# Nanobody substitutions against ribosomal protein uS15

The target is small ribosomal subunit protein uS15: MALSKEQKTETLKEFGLHETDTGSPEAQIALLTVRIRQLTEHLKYHKHDHHSRRGLLLLVGRRKGLLKYLAENNVDRYRSLIERLGLRR

The starting nanobody, numbered sequentially along the chain: QVQLVESGGGLVQPGGSLRLSCAASGIFSVILRAGWYRQAPGKQRELVARSPLEGSAKYADSVKGRFTISRDNDKSTVYLQMNSLKPEDTAVYYCNIELLLIERRKLLSSWGQGTQVTVSS

This is the structural model for those sequences.
């Protein structure tokens, strides 16, 4: 049984967080950013790994779309996330 | 449940050095934004150093050139190297870390319990 919104809210409060949706744009962008960094570092030492290079391009494209969505719907959240992750557009 | 374990505080003479550590344990997480804050008796907690996931750290003017924040993401640990310590650096030092909980797809901010740094002659 999936957790209700109220149960997710109480769980987040127990850990000292303000509620966000599970899988929020910020969390998804952060996940993609971590994986993009790992894959970019991998490719420095494995330049001919074309499967990983294609995967990197797909992750970058997905992050770009989510960043665009966040910027269009809430510029303050977008600016905060960019600062926290150290990103440039 | 995420726990932050702070260490490295203590008593030191002026001009000395200490290295504070803040390690996240108990869950798979990635450190995103990390920071060190301090609070002296009778004063408000103040930012000492802050580091985004990528890019340059920011420092309070009073510690620039003397303190360095760093991280080891493989160990889920953040450090504060404190050099040329002065009596005015005496305070309880707290780490504050924003974590990505990969399995839960959530962002979490957590505070350490604090470690005392005392600089006296």
């Amino acid at each position: 049984m999936a957790l209700s919104k109220e149960q997710k809210t109480e769980t987040l409060k127990e850990f000292g967080l303000h509620e966000t949706d599970t899988g929020s744009p910020e969390a998804q962008i952060a996940l993609l950013t971590v994986r993009i960094r790992q894959l970019t570092e991998h490719l420095k030492y494995h330049k001919h790994d074309h499967h990983s290079r294609r995967g990197l391009l797909l992750l970058v494209g997905r992050r770009k779309g989510l960043l665009k969505y966040l910027a269009e719907n809430n510029v303050d959240r977008y600016r905060s996330l960019i600062e926290r992750l150290g990103l440039r557009r | 449940q995420v726990q932050l374990v702070e260490s490295g505080g203590g008593l030191v003479q002026p001009g000395g050095s200490l290295r504070l550590s803040c390690a996240a344990s108990g869950i798979f997480s990635v450190i995103l934004r990390a920071g060190w804050y301090r609070q002296a008796p009778g004063k408000q907690r103040e930012l000492v150093a802050r580091s985004p996931l990528e890019g340059s750290a920011k420092y309070a003017d009073s510690v620039k050139g003397r303190f360095t924040i760093s991280r080891d993401n493989d160990k889920s640990t953040v450090y504060l190297q404190m050099n040329s310590l002065k009596p005015e650096d005496t305070a309880v030092y707290y780490c504050n870390i924003e974590l990505l909980l990969i399995e839960r797809r959530k962002l979490l901010s957590s505070w350490g319990q604090g470690t005392q740094v005392t600089v006296s002659s």

All structures and effects on binding here are computed predictions, not measured results.

## CDR3 and the helix around target A27

Is the L107F variant expected to keep, gain or lose binding? In the binder's CDR3, L107 rests against target E26 and A27.

Prediction: Likely to lose binding. The variant cannot be placed reliably on the target. A rigid aromatic ring may fit this helix surface less well than leucine does.

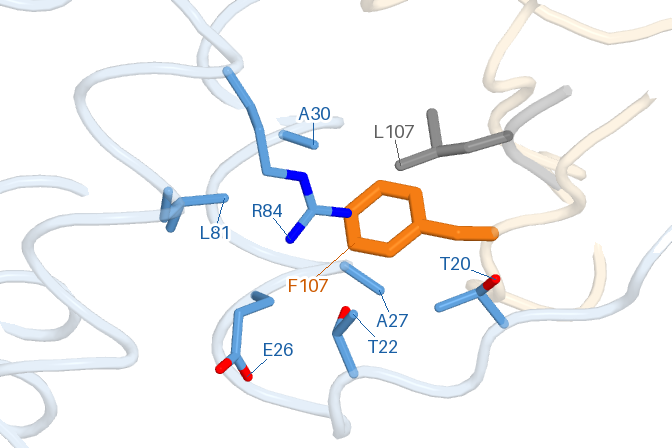
L107F near target E26, A27 and A30, with the old side chain gray, the new one orange and target residues blue. Only one of the repeated predictions is pictured each time, with dashes for its possible hydrogen bonds; the text goes by what most predictions agree on, which may be fewer bonds.

How would V30L with L107I change the interaction? V30, in CDR1, touches target V34, while L107 lies on target E26 and A27.

Prediction: It would weaken it greatly. No dependable binding mode emerges. Both substitutions stay hydrophobic, so shape may matter, though either could be responsible.

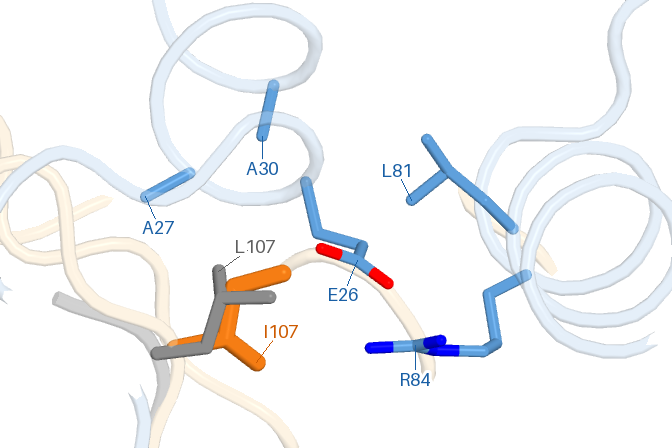
L107I overlaid on the parent's pose, near target E26, A27 and A30.

S109G: keep or toss, binding-wise? This CDR3 serine has no steady contact with the target.

Prediction: Either; binding is about the same. Glycine makes no steady contact either, and a backbone hydrogen bond from binder R105 to target G23 disappears at little apparent cost. The parent sequence stays.

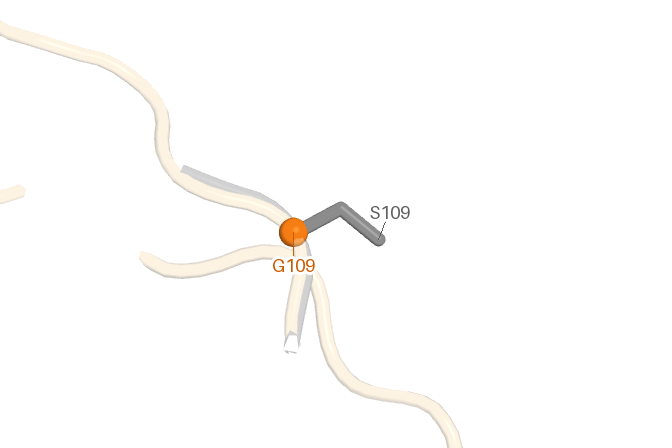
S109G, with the old binder overlaid on the new pose and no target residue close enough to draw.

## The loops around target V34 and L85

Would L32P with E54M be preferred over the parent sequence? L32, in CDR1, touches target L85. E54, in CDR2, forms a salt bridge with target R37, touches G86 and shares a backbone hydrogen bond with L85.

Prediction: No, the parent binds far better. The variant's placement is uncertain. Proline constrains the backbone and methionine cannot form a salt bridge, but their effects cannot be separated.

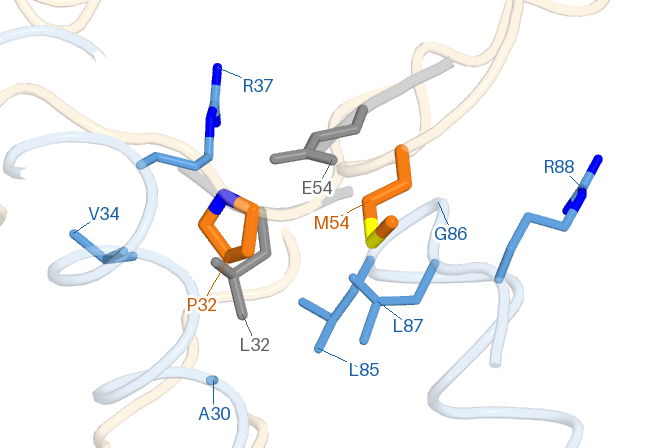
E54M and L32P overlaid on the parent's pose, near target V34, R37 and L85.

Should we expect L100M with K106Q to keep, gain or lose binding? Both sit in CDR3, L100 against target A30 and L31, and K106 against target T22.

Prediction: Likely to gain binding. M100 extends its contacts to target V34, while Q106 touches target T20 and hydrogen-bonds to T22. Binder L107 reaches target A30, and binder S109 gains a backbone hydrogen bond with target E19. Binder I102 loses target L31, and R105 loses its bond to target G23.

Flexible methionine may cover the hydrophobic patch better, and glutamine may suit the polar threonines, but neither is tested alone. Both enter the parent sequence.

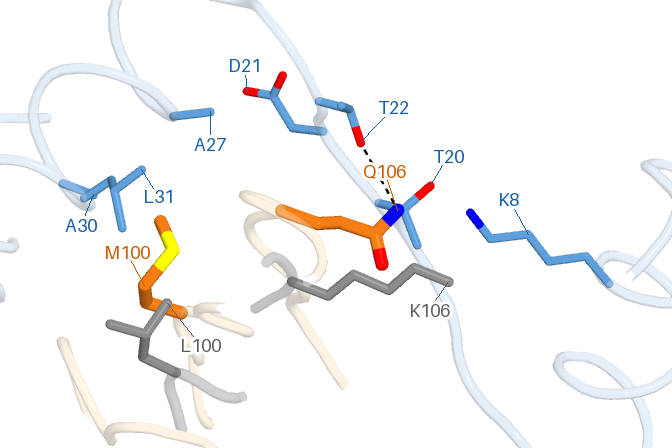
L100M and K106Q beside target T20, T22, A30 and L31.

What would L32V with S109Y do to the interaction? Binder L32 touches target L85, and the S109 backbone now bonds to target E19.

Prediction: It would weaken it sharply. The complex has no trustworthy arrangement. Valine may fall short of L85, or tyrosine may disturb the backbone pairing.

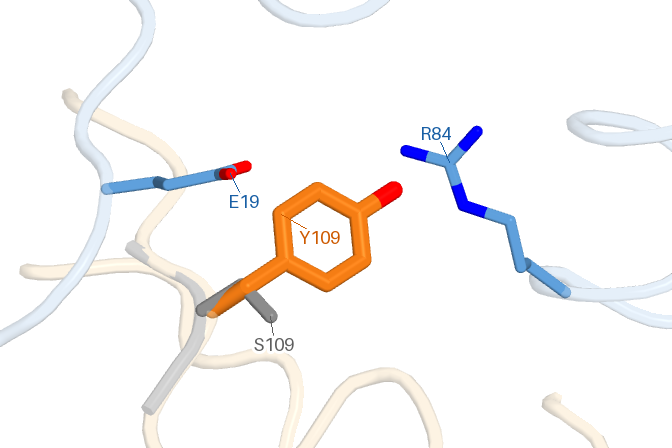
S109Y overlaid on the parent's pose, near target E19 and R84.

L53Y: keep or toss? This CDR2 leucine touches target R37 and L85, and its backbone hydrogen-bonds to that of target R84.

Prediction: Keep; binding improves. Tyrosine retains those contacts, reaches target T33 and V34, and adds a hydrogen bond from its backbone to R37. The larger ring probably covers more of the helix face. Binder I102 regains target L31, while binder E54 loses its R37 salt bridge and G86 contact, so that bridge appears dispensable. Y53 joins the parent sequence.

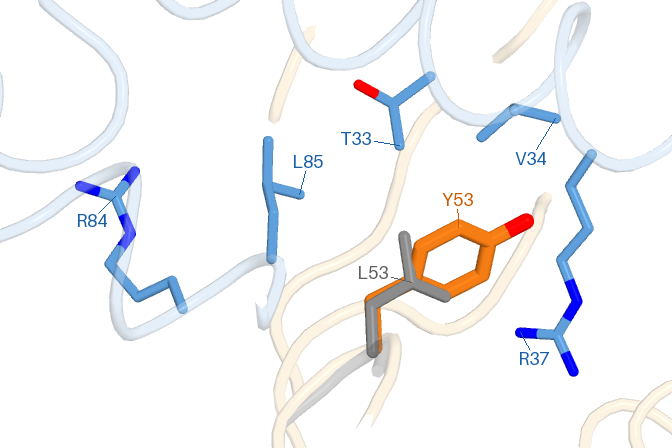
L53Y among target T33, V34, R37, R84 and L85, with the old binder overlaid on the new pose.

## CDR3 and CDR1, from target T20 to V34

Would the L107Y variant be preferred for engaging the target? Binder L107 now lies across target E26, A27 and A30.

Prediction: No, the parent binds much better. The variant finds no convincing placement. Together with L107F, this suggests that the site accommodates aromatic rings poorly.

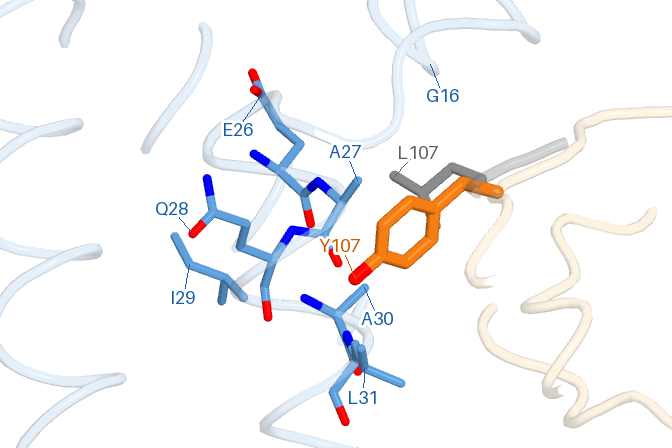
L107Y overlaid on the parent's pose, near target E26, A27, A30 and L31.

Is L32K with I102M likely to keep, gain or lose binding? Binder L32 touches target L85, and I102, in CDR3, touches target L31 and V34.

Prediction: Likely to lose a great deal. How the variant would sit is unresolved. A charge beside hydrophobic L85 could be costly, though methionine may also contribute.

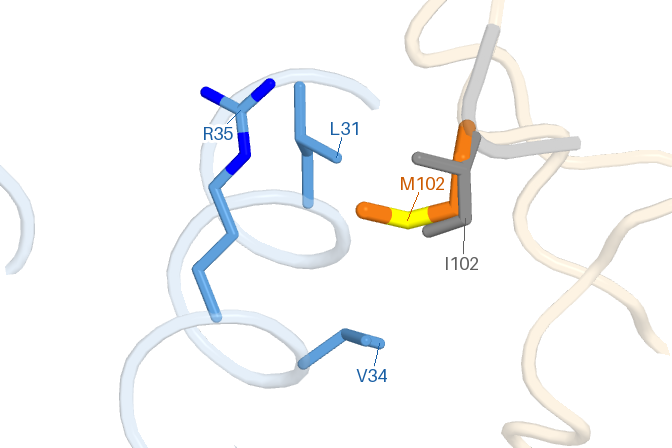
I102M overlaid on the parent's pose, near target L31, V34 and R35.

How would F28P with Q106S alter the interaction? F28, in CDR1, has no steady target contact, and Q106 at this point only rests against target T20.

Prediction: It would strengthen it. S106 touches and hydrogen-bonds to target T22, a pairing that plausibly suits its short hydroxyl side chain. P28 makes no steady contact but might influence the loop's shape. The gain belongs to the pair, and both enter the parent sequence.

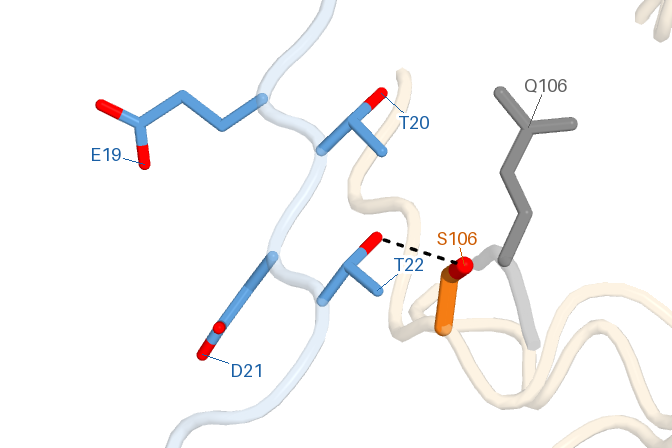
Q106S beside target E19, T20, D21 and T22.

R105V with L107T: keep or toss? Binder R105 touches target L31 but sits near the like-charged R35. Binder L107 covers target E26, A27 and A30 and has a backbone hydrogen bond with D21.

Prediction: Toss; binding worsens greatly. No reliable complex emerges. Shortening both side chains may sacrifice more packing than any relief from charge repulsion repays.

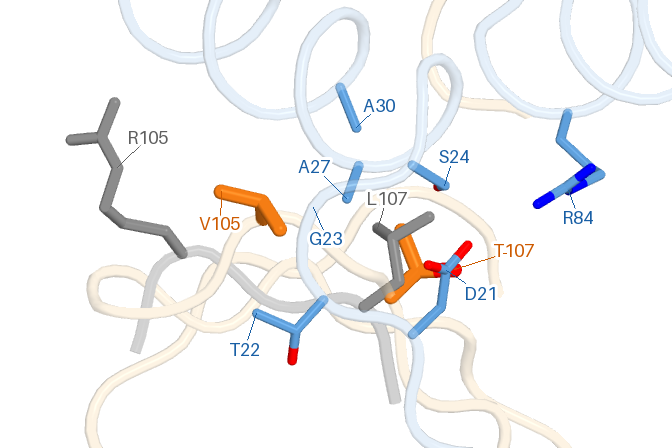
R105V and L107T overlaid on the parent's pose, near target D21, T22, A27 and A30.

## CDR2 and the target's R84 to G86 stretch

Would Y53K with S106Q be preferred over the parent sequence? Binder Y53 contacts target T33, V34, R37, R84 and L85, while S106 hydrogen-bonds to target T22.

Prediction: No, the parent binds far better. The variant's position is doubtful. Earlier parents tolerate Q106, which casts suspicion on lysine: it removes the ring and brings positive charge near target R37.

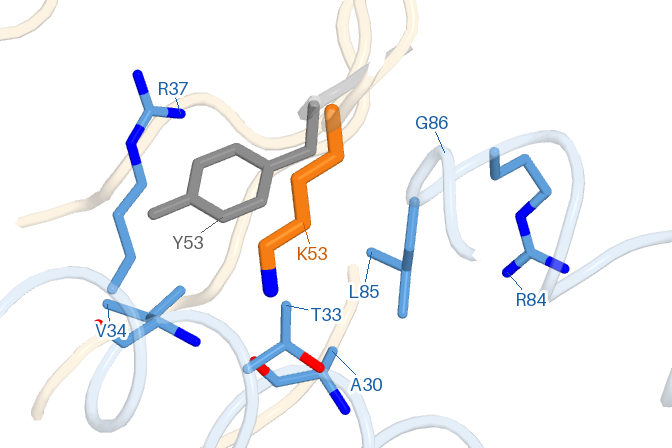
Y53K overlaid on the parent's pose, near target T33, V34, R37 and R84.

Can V30I with P52G be expected to keep, gain or lose binding? Binder V30 touches target V34, and P52, in CDR2, sits against target G86.

Prediction: Likely to lose binding heavily. I30 still touches V34, but G52 only grazes target R84, L85 and G86. Neighbouring Y53 trades its hydrogen bonds to target R37 and R84 for a backbone bond with L85. Glycine may loosen the loop, although I30 cannot be cleared.

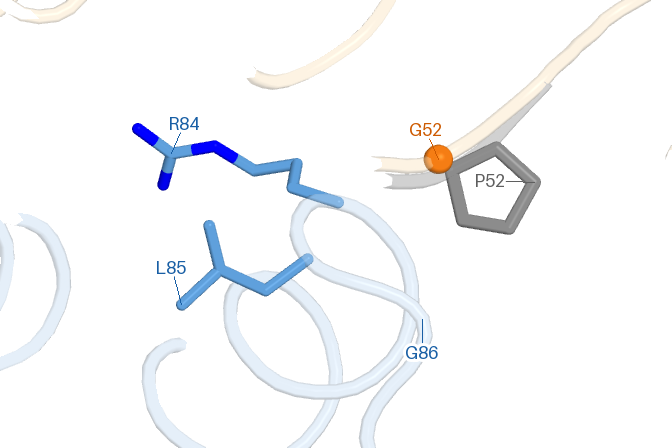
P52G near target R84, L85 and G86, with the old binder overlaid on the new pose.

How would P52I alone change the interaction? It replaces the binder proline that rests on target G86.

Prediction: It would weaken it severely. Isoleucine contacts target R84 instead, and binder Y53 again loses its hydrogen bond to target R37. Proline's ring probably holds the loop in a shape that positions Y53.

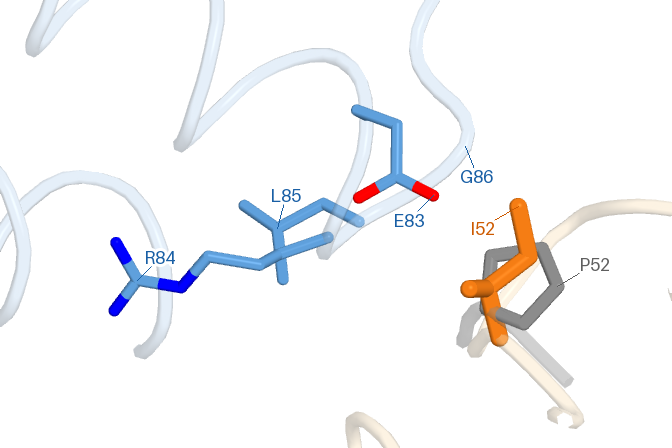
P52I beside target E83, R84, L85 and G86.

E54F with S109D: keep or toss? Binder E54 and S109 make backbone hydrogen bonds with target L85 and E19, respectively.

Prediction: Toss; binding is far worse. The variant has no credible placement. Backbone contacts alone do not explain this, though aspartate might repel E19 or phenylalanine might crowd the loop.

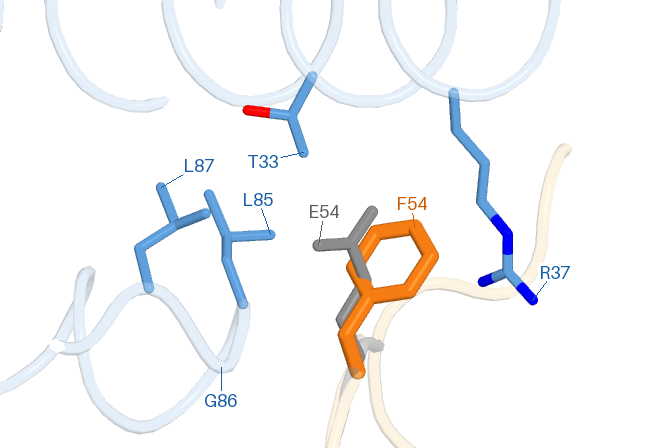
E54F overlaid on the parent's pose, near target R37, L85 and G86.

Would Y53G with S109R engage the target better than the parent? Binder Y53 spans target T33, V34, R37 and L85, and S109 pairs with the backbone of target E19.

Prediction: No, the parent binds much better. The nanobody shifts, leaving G53 only skimming target R37 and R84 to G86, and R109 near the like-charged target R84. Lost packing and repulsion could both contribute.

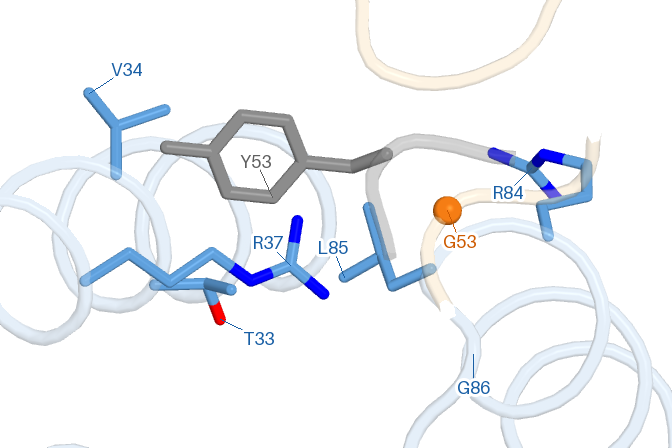
Y53G near target T33, V34, R37, R84 and L85.

## What uS15 wants from a binder

The best design carries F28P, L53Y, L100M and K106S (by way of Q106). It is predicted to bind far better than the start, with moderate confidence in the modelled interface.

Its sequence: QVQLVESGGGLVQPGGSLRLSCAASGIPSVILRAGWYRQAPGKQRELVARSPYEGSAKYADSVKGRFTISRDNDKSTVYLQMNSLKPEDTAVYYCNIELMLIERRSLLSSWGQGTQVTVSS

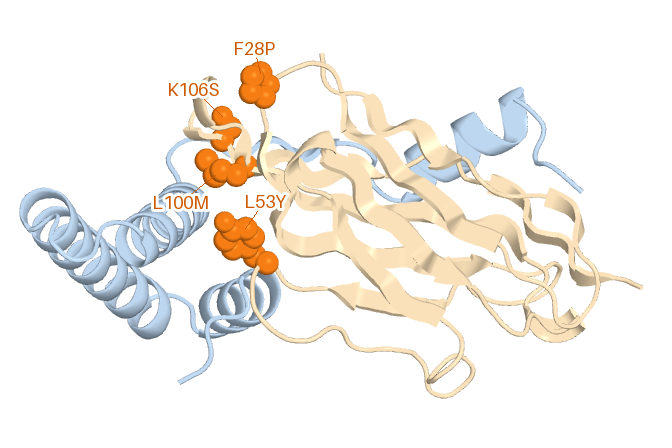
The final complex, with the target pale blue, the binder pale orange and side chains that differ from the start as orange spheres.

The predictions favor hydrophobic cover for target A30, L31, V34 and L85, supplied by binder V30, L32, Y53 and M100. Tyrosine at 53 has the clearest support, alongside proline at 52 and leucine at 107. Evidence for M100 and P28 comes only from paired substitutions.

At the polar edge, the favored design has a small hydroxyl side chain at 106 for target T22, and backbone hydrogen bonds from binder L107, S109 and W111 to target D21, E19 and L17. Salt bridges from binder R50 to target E83 and binder E98 to target R84 persist, though no trial tests them.

The predictions argue against aromatic rings at 107 and against replacing P52. More tentatively, since these changes come in pairs, avoid replacing L32, putting glycine or lysine at 53, or adding bulk or charge at 109.